Target, a bacterial GNAT-family acetyltransferase: MIRKIKVTDYPRLIEIWESAVLSTHDFLKEEDFLYYKEQLPVYFQYVILFGFEQEGILIGFMRIAEGNLEMLFITNNY

Starting antibody Fv: VH: EVQLQQSGPELVKPGASVKISCKASGYISTDDVMNWVKQSPEKSLEWIGEMFVADGETTYNQNFKAKATLTVDQSSSTAYMQLKSLTSEDSAVYYCARIRISFDDLNLKIDDVWGTGTTVTVSS VL: DIQMTQSPASLSASVGATVTITCRTSENVERYLAWYQQRQGKSPQLLVYATSNLADGVPSRFSGSGSGTQYSLKINSLQSEDVARYYCQHHYDQKSTFGGGTQLEIK

Computed backbone of the complex, before any changes:
């Protein structure tokens, strides 16, 4: 099920982002990873996000702007 | 390079309506969040509301829900705010602001661009 | 609604001084606090977002800090072009509130 993201979803979005990023261990330095994690809630408030929900649980989210996929994260547990 | 041009000053009578325009020199894109702010003669700032351009979702400050209507015309790259049932309390400078946020490579970028301001004076 | 109290309401300092403007909030705003600068006759400009992040093009003599209900904007090595009115702002869940503003002058 695809639905629009709400502010209350942000903690779960951060978990999804962490899962996706950490599964590719060589892309970010530790300090860059923490910097992005701190910035995500600010970013989320200024963009429209859609979440992928399975059995009431968000497993991924994405942003689409101007017909392009800007951001897509899916937890690696699914 | 992006500058928001607002319509000129308005002198109006109580009970009238005005429609303030806010035009971007570039395109208003689906990435943009348009905001409107009132600045009183005493220099206080009040947030009026915001609109997500992508889907038109608009949220108003409760104090302005009966006063203001926000719209965007993407084809003309123009945002609008209509103010109705004007009183002397509505005499102020009104600003539009475009907020565009992105991650460019590994860096968060906030592009915060304000309009030139539109003075509305409601005669008594 | 969150109430935002800035102090001082006005201040005057010499070029080269360090000044601090504070913003006290009626409840924890969890670092969703920004600072704006408005020079006379100009529109506001974003200086700081999320408590401590400088907007593009803002000189490093500006810095933000704070947590919970207490936040500060610090200007080191004050310059004559820093004469302006400064506002804190809270923005969260599609709601925004500005502080009352602080007028900064050079003496």
């Amino acid at each position: 099920m695809i639905r629009k993201i709400k502010v209350t979803d942000y903690p779960r979005l951060i978990e999804i982002w962490e899962s996706a990023v950490l599964s590719t261990h060589d892309f970010l330095k530790e300090e860059d990873f923490l910097y992005y994690k701190e910035q995500l809630p600010v970013y989320f408030q200024y963009v429209i996000l859609f979440g992928f929900e399975q059995e009431g649980i968000l497993i991924g989210f994405m942003r689409i702007a101007e017909g392009n996929l800007e951001m897509l994260f899916i937890t690696n547990n699914y | 390079e992006v500058q928001l041009q607002q319509s000129g000053p308005e002198l109006v009578k109580p009970g009238a309506s005005v429609k303030i325009s806010c035009k971007a020199s570039g395109y208003i894109s689906t990435d943009d969040v348009m905001n409107w702010v009132k600045q009183s003669p005493e220099k206080s700032l009040e947030w009026i509301g915001e609109m997500f351009v992508a889907d038109g979702e608009t949220t108003y400050n409760q104090n302005f829900k009966a006063k203001a209507t926000l719209t965007v015309d993407q084809s003309s790259s123009t945002a609008y705010m209509q103010l109705k049932s004007l009183t002397s309390e509505d005499s102020a400078v009104y600003y539009c602001a475009r907020i565009r946020i992105s991650f460019d490579d590994l860096n968060l970028k906030i592009d915060d661009v304000w309009g030139t301001g539109t003075t509305v004076t409601v005669s008594s | 609604d969150i109430q935002m109290t800035q102090s001082p309401a006005s201040l005057s300092a010499s070029v080269g001084a360090t000044v601090t403007i504070t913003c006290r909030t009626s409840e924890n705003v969890e670092r969703y606090l920004a600072w704006y600068q408005q020079r006379q006759g100009k529109s506001p400009q974003l200086l700081v977002y999320a408590t401590s992040n400088l907007a593009d093009g803002v000189p490093s003599r500006f810095s933000g800090s704070g947590s919970g209900t207490q936040y500060s904007l610090k200007i080191n090595s004050l310059q004559s072009e820093d004469v302006a009115r400064y506002y804190c702002q809270h923005h969260y869940d599609q709601k925004s509130t500005f502080g009352g503003g602080t007028q900064l002058e050079i003496k």

Binder residues carry the prefix H: (heavy chain) or L: (light chain), and residues without a prefix belong to the target. Numbering is sequential along each chain and follows no antibody scheme.

In the starting complex, the site centred on Tyr46, which was surrounded by H:Val33, H:Phe52, H:Ile99, H:Ile101 and L:His91. CDR-H3 continued along the helical surface bearing Tyr43, Gln39 and Tyr36, while the light chain contacted Val7, Gln39, Pro41 and Gln45. Salt bridges joined H:Asp31 to Arg63, and both H:Asp55 and H:Glu57 to Lys4.

All structures and binding effects here were computed, not measured. Each design was made from the best one so far, the incumbent, and compared with it.

## Design 1: H:I101F

Swapping in H:I101F gave a weaker predicted binder. The CDR-H3 isoleucine had rested against Tyr43 and Tyr46. The variant could not be placed reliably, so its contacts were unknown, but a phenyl ring may have been too bulky beside these tyrosines.

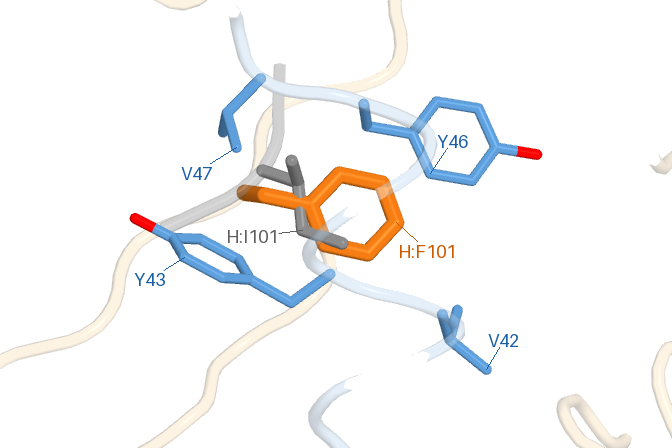
H:I101F near Tyr43 and Tyr46, with the old side chain gray, the new one orange and target residues blue. Here and below, any dashes link polar atoms that lie close in one sampled model; a bond that most other predictions lack is treated as absent in the text.

## Design 2: H:L106R

Compared with the incumbent, H:L106R was predicted to roughly preserve affinity, and it was not adopted. Arginine kept this CDR-H3 position's backbone hydrogen bond to Tyr36 but gave up leucine's packing against Leu28 and Tyr36. Elsewhere, H:Phe103 left Met71, H:Leu108 reached Val42, and H:Asp31 no longer sat near the like-charged Glu70. Gains and losses may have cancelled.

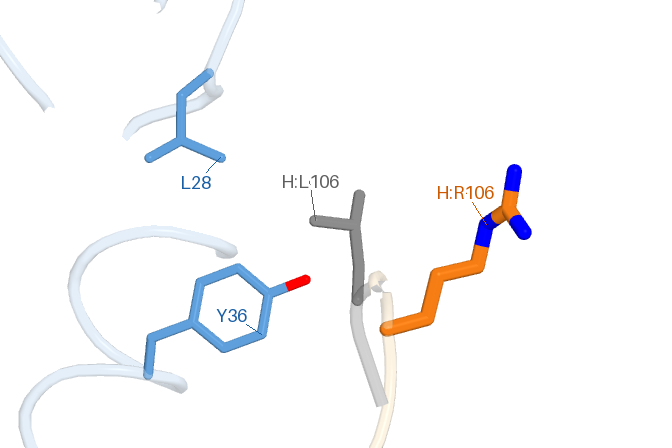
H:L106R with Leu28 and Tyr36.

## Design 3: H:D55F

The predicted effect of H:D55F on binding was unfavorable. In CDR-H2, the aspartate had paired with Lys4 and touched Ile48. Phenylalanine cannot form that salt bridge, and no dependable structure emerged to show what it did instead.

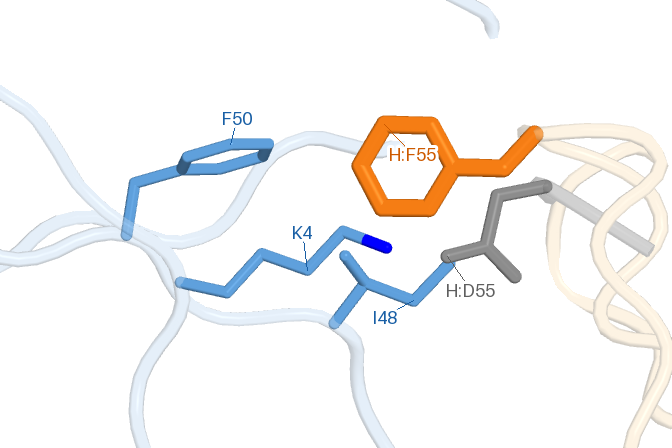
H:D55F with Lys4, Ile48 and Phe50.

## Design 4: H:D55M

With H:D55M, binding was expected to be compromised. Methionine is more flexible than phenylalanine but likewise offers Lys4 no charge. The complex was too uncertain to tell whether the Ile48 contact survived.

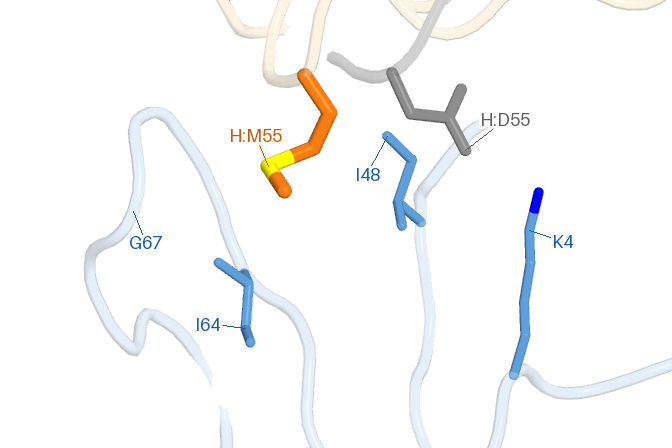
H:D55M with Lys4, Ile48, Ile64 and Gly67.

## Design 5: H:F52L

As a result of H:F52L, predicted affinity fell. This CDR-H2 ring had spanned Tyr46, Val47 and Ile48. The leucine variant had no trustworthy placement; plausibly, a smaller, branched side chain could not cover that stretch as a flat ring did.

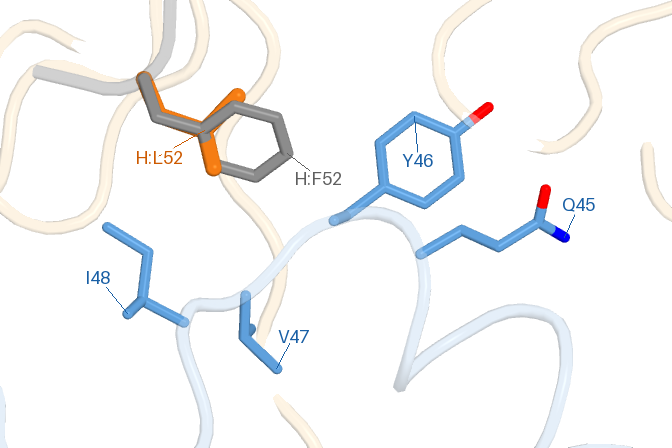
H:F52L with Tyr46, Val47 and Ile48.

## Design 6: H:F103V, H:I110V and L:Y32F

After H:F103V, H:I110V and L:Y32F, the Fv was predicted to bind more loosely, leaving the starting design as the incumbent. H:Phe103 had lain against Tyr43 and Met71, H:Ile110 had grazed Val42, and L:Tyr32 in CDR-L1 had covered Pro41 and Gln45. The edits shrank two CDR-H3 side chains and removed a hydroxyl. The new arrangement was unresolved, and no single edit could be blamed.

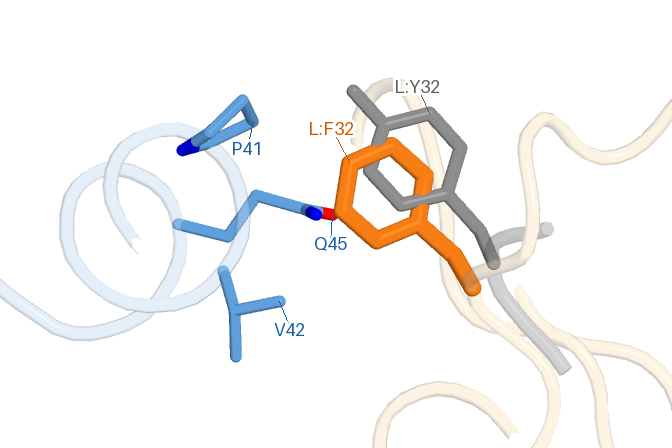
L:Y32F with Pro41, Val42 and Gln45.

## Design 7: H:L106I

Swapping in H:L106I produced a stronger predicted binder, which became the incumbent. Leucine's Leu28 contact and backbone hydrogen bond to Tyr36 disappeared, and isoleucine settled against Phe27, Asp32, Tyr35 and Tyr36. H:Phe103 traded Met71 for Gln39, and H:Leu108 gained Val42. Because the two side chains are isomers, the benefit probably came from shape, with branching nearer the backbone seating the loop better along the helix.

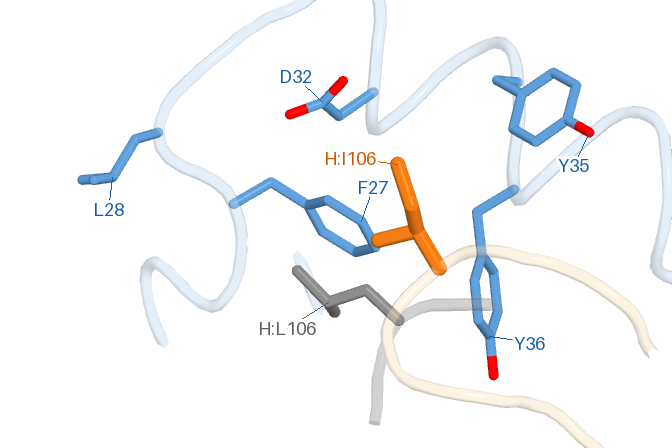
H:L106I with Phe27, Leu28, Asp32, Tyr35 and Tyr36.

## Design 8: H:F103L

Relative to the incumbent, H:F103L was predicted to reduce affinity and was dropped. The ring had contacted Tyr36, Gln39, Leu40 and Tyr43, whereas leucine reached only the tyrosines. Hydrophobicity alone seemed insufficient without the ring's breadth.

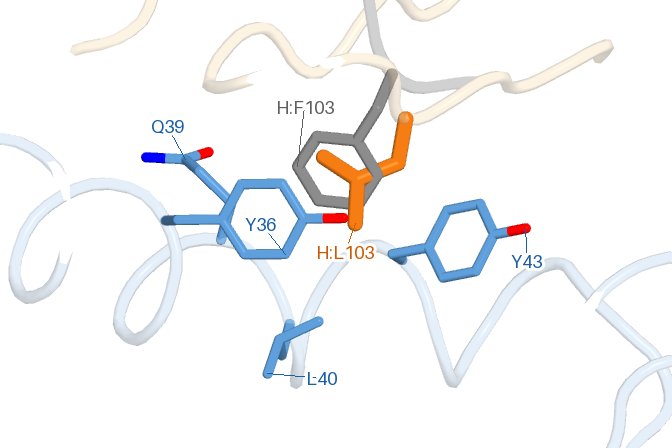
H:F103L with Tyr36, Gln39, Leu40 and Tyr43.

## Design 9: H:I101V

The computed effect of H:I101V on binding was favorable, and the edit was carried forward. Valine stayed against Tyr43 and Tyr46 while losing isoleucine's contact with Val42. That loss did not itself explain the gain, but together with the phenylalanine result it suggested a cramped position that preferred less bulk.

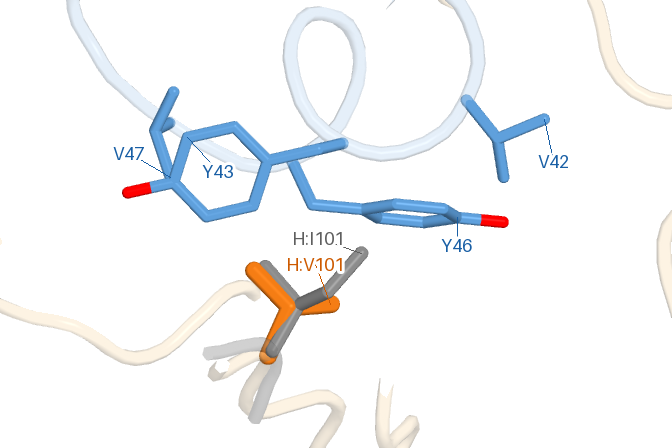
H:I101V with Val42, Tyr43 and Tyr46.

## Design 10: H:D55K

With H:D55K in place, binding was expected to suffer, so the aspartate stayed. Lysine still touched Ile48 but lost the salt bridge and brought a positive charge toward Lys4, a plausible penalty. Other contacts also moved: H:Ser29 lost a hydrogen bond to Glu66 and H:Phe103 left Tyr36. New CDR-H3 contacts with Val21, His25 and Met71 apparently did not compensate.

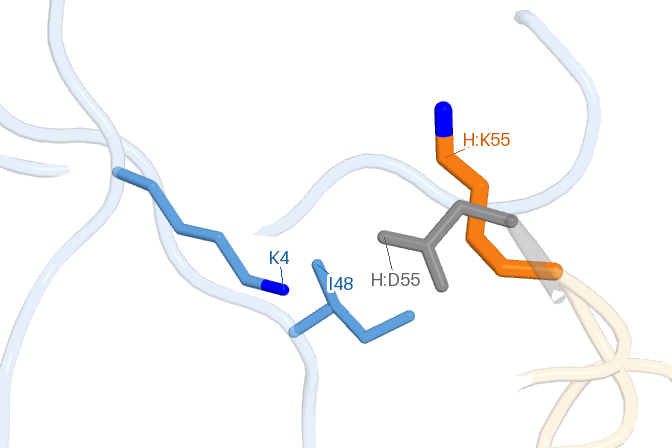
H:D55K with Lys4 and Ile48.

## Design 11: H:I106F

H:I106F resulted in a loss of modelled affinity and was discarded. In the incumbent, isoleucine lay against Asp32 and Tyr35. Phenylalanine instead met Trp17, Val21 and Tyr36, while H:Phe103 lost its own contact with Tyr36. The larger ring may have drawn the loop out of a better fit.

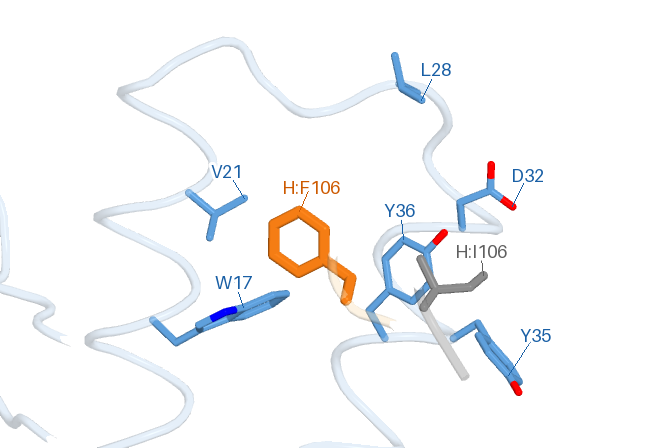
H:I106F with Trp17, Val21, Asp32, Tyr35 and Tyr36.

## Design 12: H:D55Y

After H:D55Y, the Fv was predicted to bind about as before, and the incumbent stood. Tyrosine gave up the Lys4 salt bridge, kept Ile48 and added Phe50, so extra packing may have offset the lost charge pair. Phenylalanine and methionine had fared worse on an earlier incumbent. Tyrosine's hydroxyl might suit this partly polar spot, though the contacts did not explain the difference.

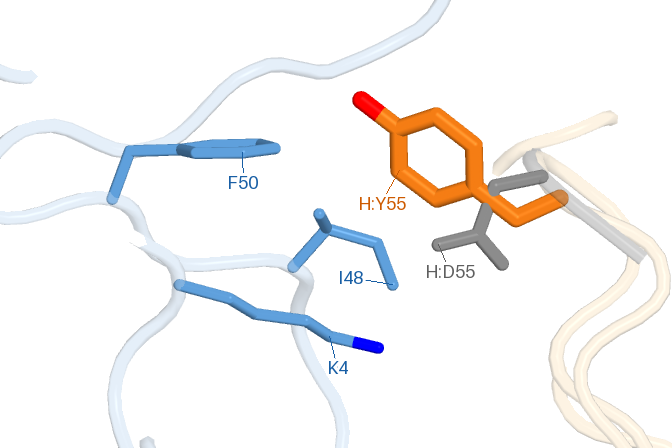
H:D55Y with Lys4, Ile48 and Phe50.

## Design 13: H:D31W

Swapping in H:D31W left a weaker predicted binder, which was not kept. In CDR-H1, tryptophan replaced the Arg63 salt bridge with packing against Arg63, Ala65 and Glu70. Hydrogen bonds appeared from the H:Val101 backbone to Arg63 and from L:Asn53 to Tyr35, but H:Ser29 lost Glu66, and H:Phe103 lost Tyr36 and Gln39. Either the missing charge pair or the disturbed CDR-H3 packing could have been responsible.

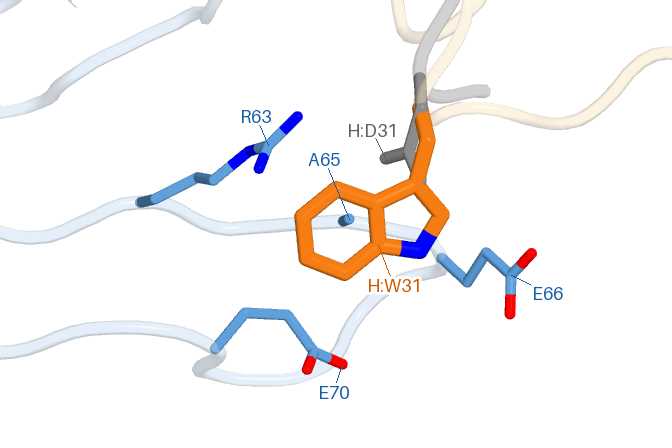
H:D31W with Arg63, Ala65, Glu66 and Glu70.

## Design 14: L:H91M

Compared with the incumbent, L:H91M was predicted to reduce affinity sharply and was rejected. The CDR-L3 histidine had both packed against Tyr46 and hydrogen-bonded to it. Methionine has no ring and is a poor hydrogen-bond partner, which probably mattered at the centre of the site, although no reliable complex was available to confirm this.

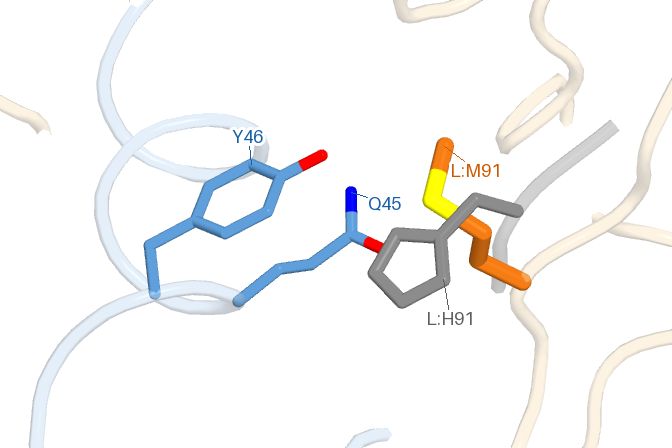
L:H91M with Gln45 and Tyr46.

## Design 15: H:V101A, L:N53S and L:D93N

The joint effect of H:V101A, L:N53S and L:D93N on predicted binding was favorable, and all three entered the incumbent. H:Ala101 kept Tyr46 but let go of Tyr43. In CDR-L2, L:Ser53 hydrogen-bonded to Tyr35 and Gln39, which asparagine had only brushed. In CDR-L3, L:Asn93 shed a charge while retaining the Val7 contact and the backbone hydrogen bond to Gln45.

Elsewhere, H:Ala54 gained Ile64, and H:Phe103 moved from Tyr36 to Phe44 and Val47. Glu66 lost both its hydrogen bond with H:Ser29 and its like-charge proximity to H:Asp31. Less crowding and new polar contacts may have helped, but the edits' contributions could not be separated.

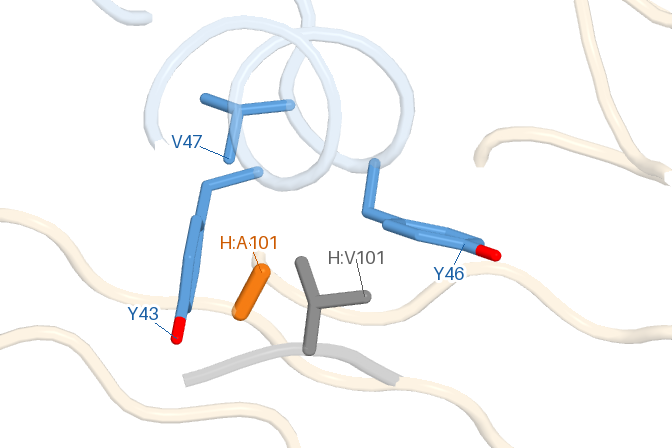
H:V101A with Tyr43, Tyr46 and Val47.

## Design 16: L:Y49F

With L:Y49F, binding was expected to improve, and the edit was retained. This framework tyrosine had touched and hydrogen-bonded to Tyr43, whereas phenylalanine made no lasting target contact. The Fv shifted: H:Phe103 left Phe44, Val47 and Leu72 to regain Tyr36 and Gln39, and H:Ile106 regained Asp32. The benefit was probably indirect, with removal of the hydroxyl freeing CDR-H3 to settle along the helix.

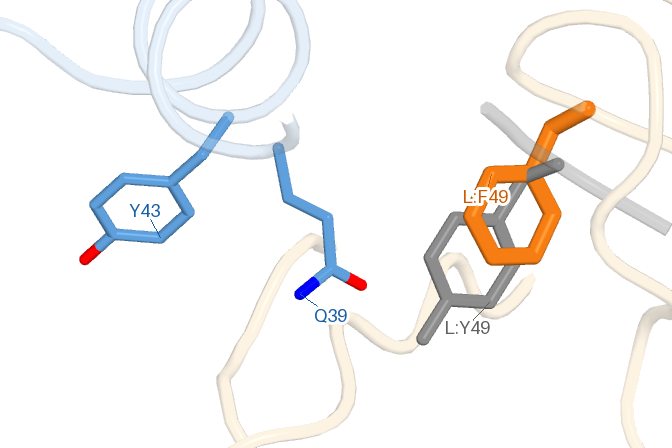
L:Y49F with Gln39 and Tyr43.

## Final design

Design 16 was the best overall, with far better predicted binding than the start. Its net edits were H:I101A, H:L106I, L:Y49F, L:N53S and L:D93N, and its interface was modelled with confidence.

Final sequence: VH: EVQLQQSGPELVKPGASVKISCKASGYISTDDVMNWVKQSPEKSLEWIGEMFVADGETTYNQNFKAKATLTVDQSSSTAYMQLKSLTSEDSAVYYCARIRASFDDINLKIDDVWGTGTTVTVSS VL: DIQMTQSPASLSASVGATVTITCRTSENVERYLAWYQQRQGKSPQLLVFATSSLADGVPSRFSGSGSGTQYSLKINSLQSEDVARYYCQHHYNQKSTFGGGTQLEIK

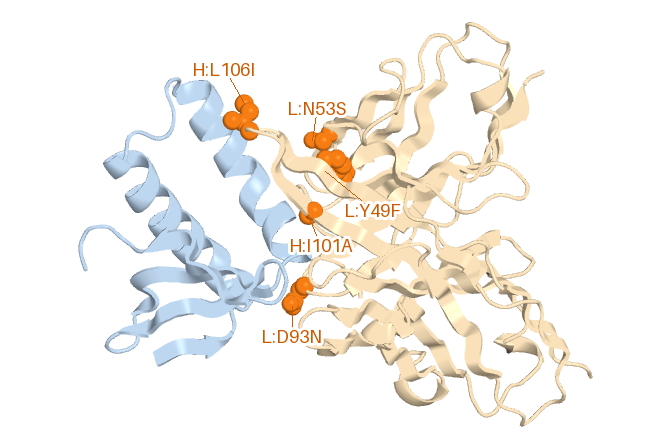
The whole final complex, with the target pale blue, the binder pale orange and side chains that differ from the start as orange spheres.

## What the target wants

The predictions favored enclosing Tyr46 with hydrophobic side chains (H:Val33, H:Phe52, H:Ile99, H:Ala101 and H:Ile110) and a hydrogen-bonding ring at L:His91. Along the helical face, they favored a small residue at H:101, a broad aromatic at H:103 and isoleucine at H:106, with H:Leu108 covering Gln39, Val42 and Tyr43. At L:49, phenylalanine was preferred even at the cost of a hydrogen bond.

Around this core, they favored keeping acidic partners for Arg63 at H:31 and for Lys4 at H:55, where tyrosine was the only tested replacement to break even. The changes they argued against were bulky rings at H:31, H:101 or H:106, leucine in place of H:Phe52 or H:Phe103, a positive or purely nonpolar residue at H:55, and above all methionine in place of L:His91.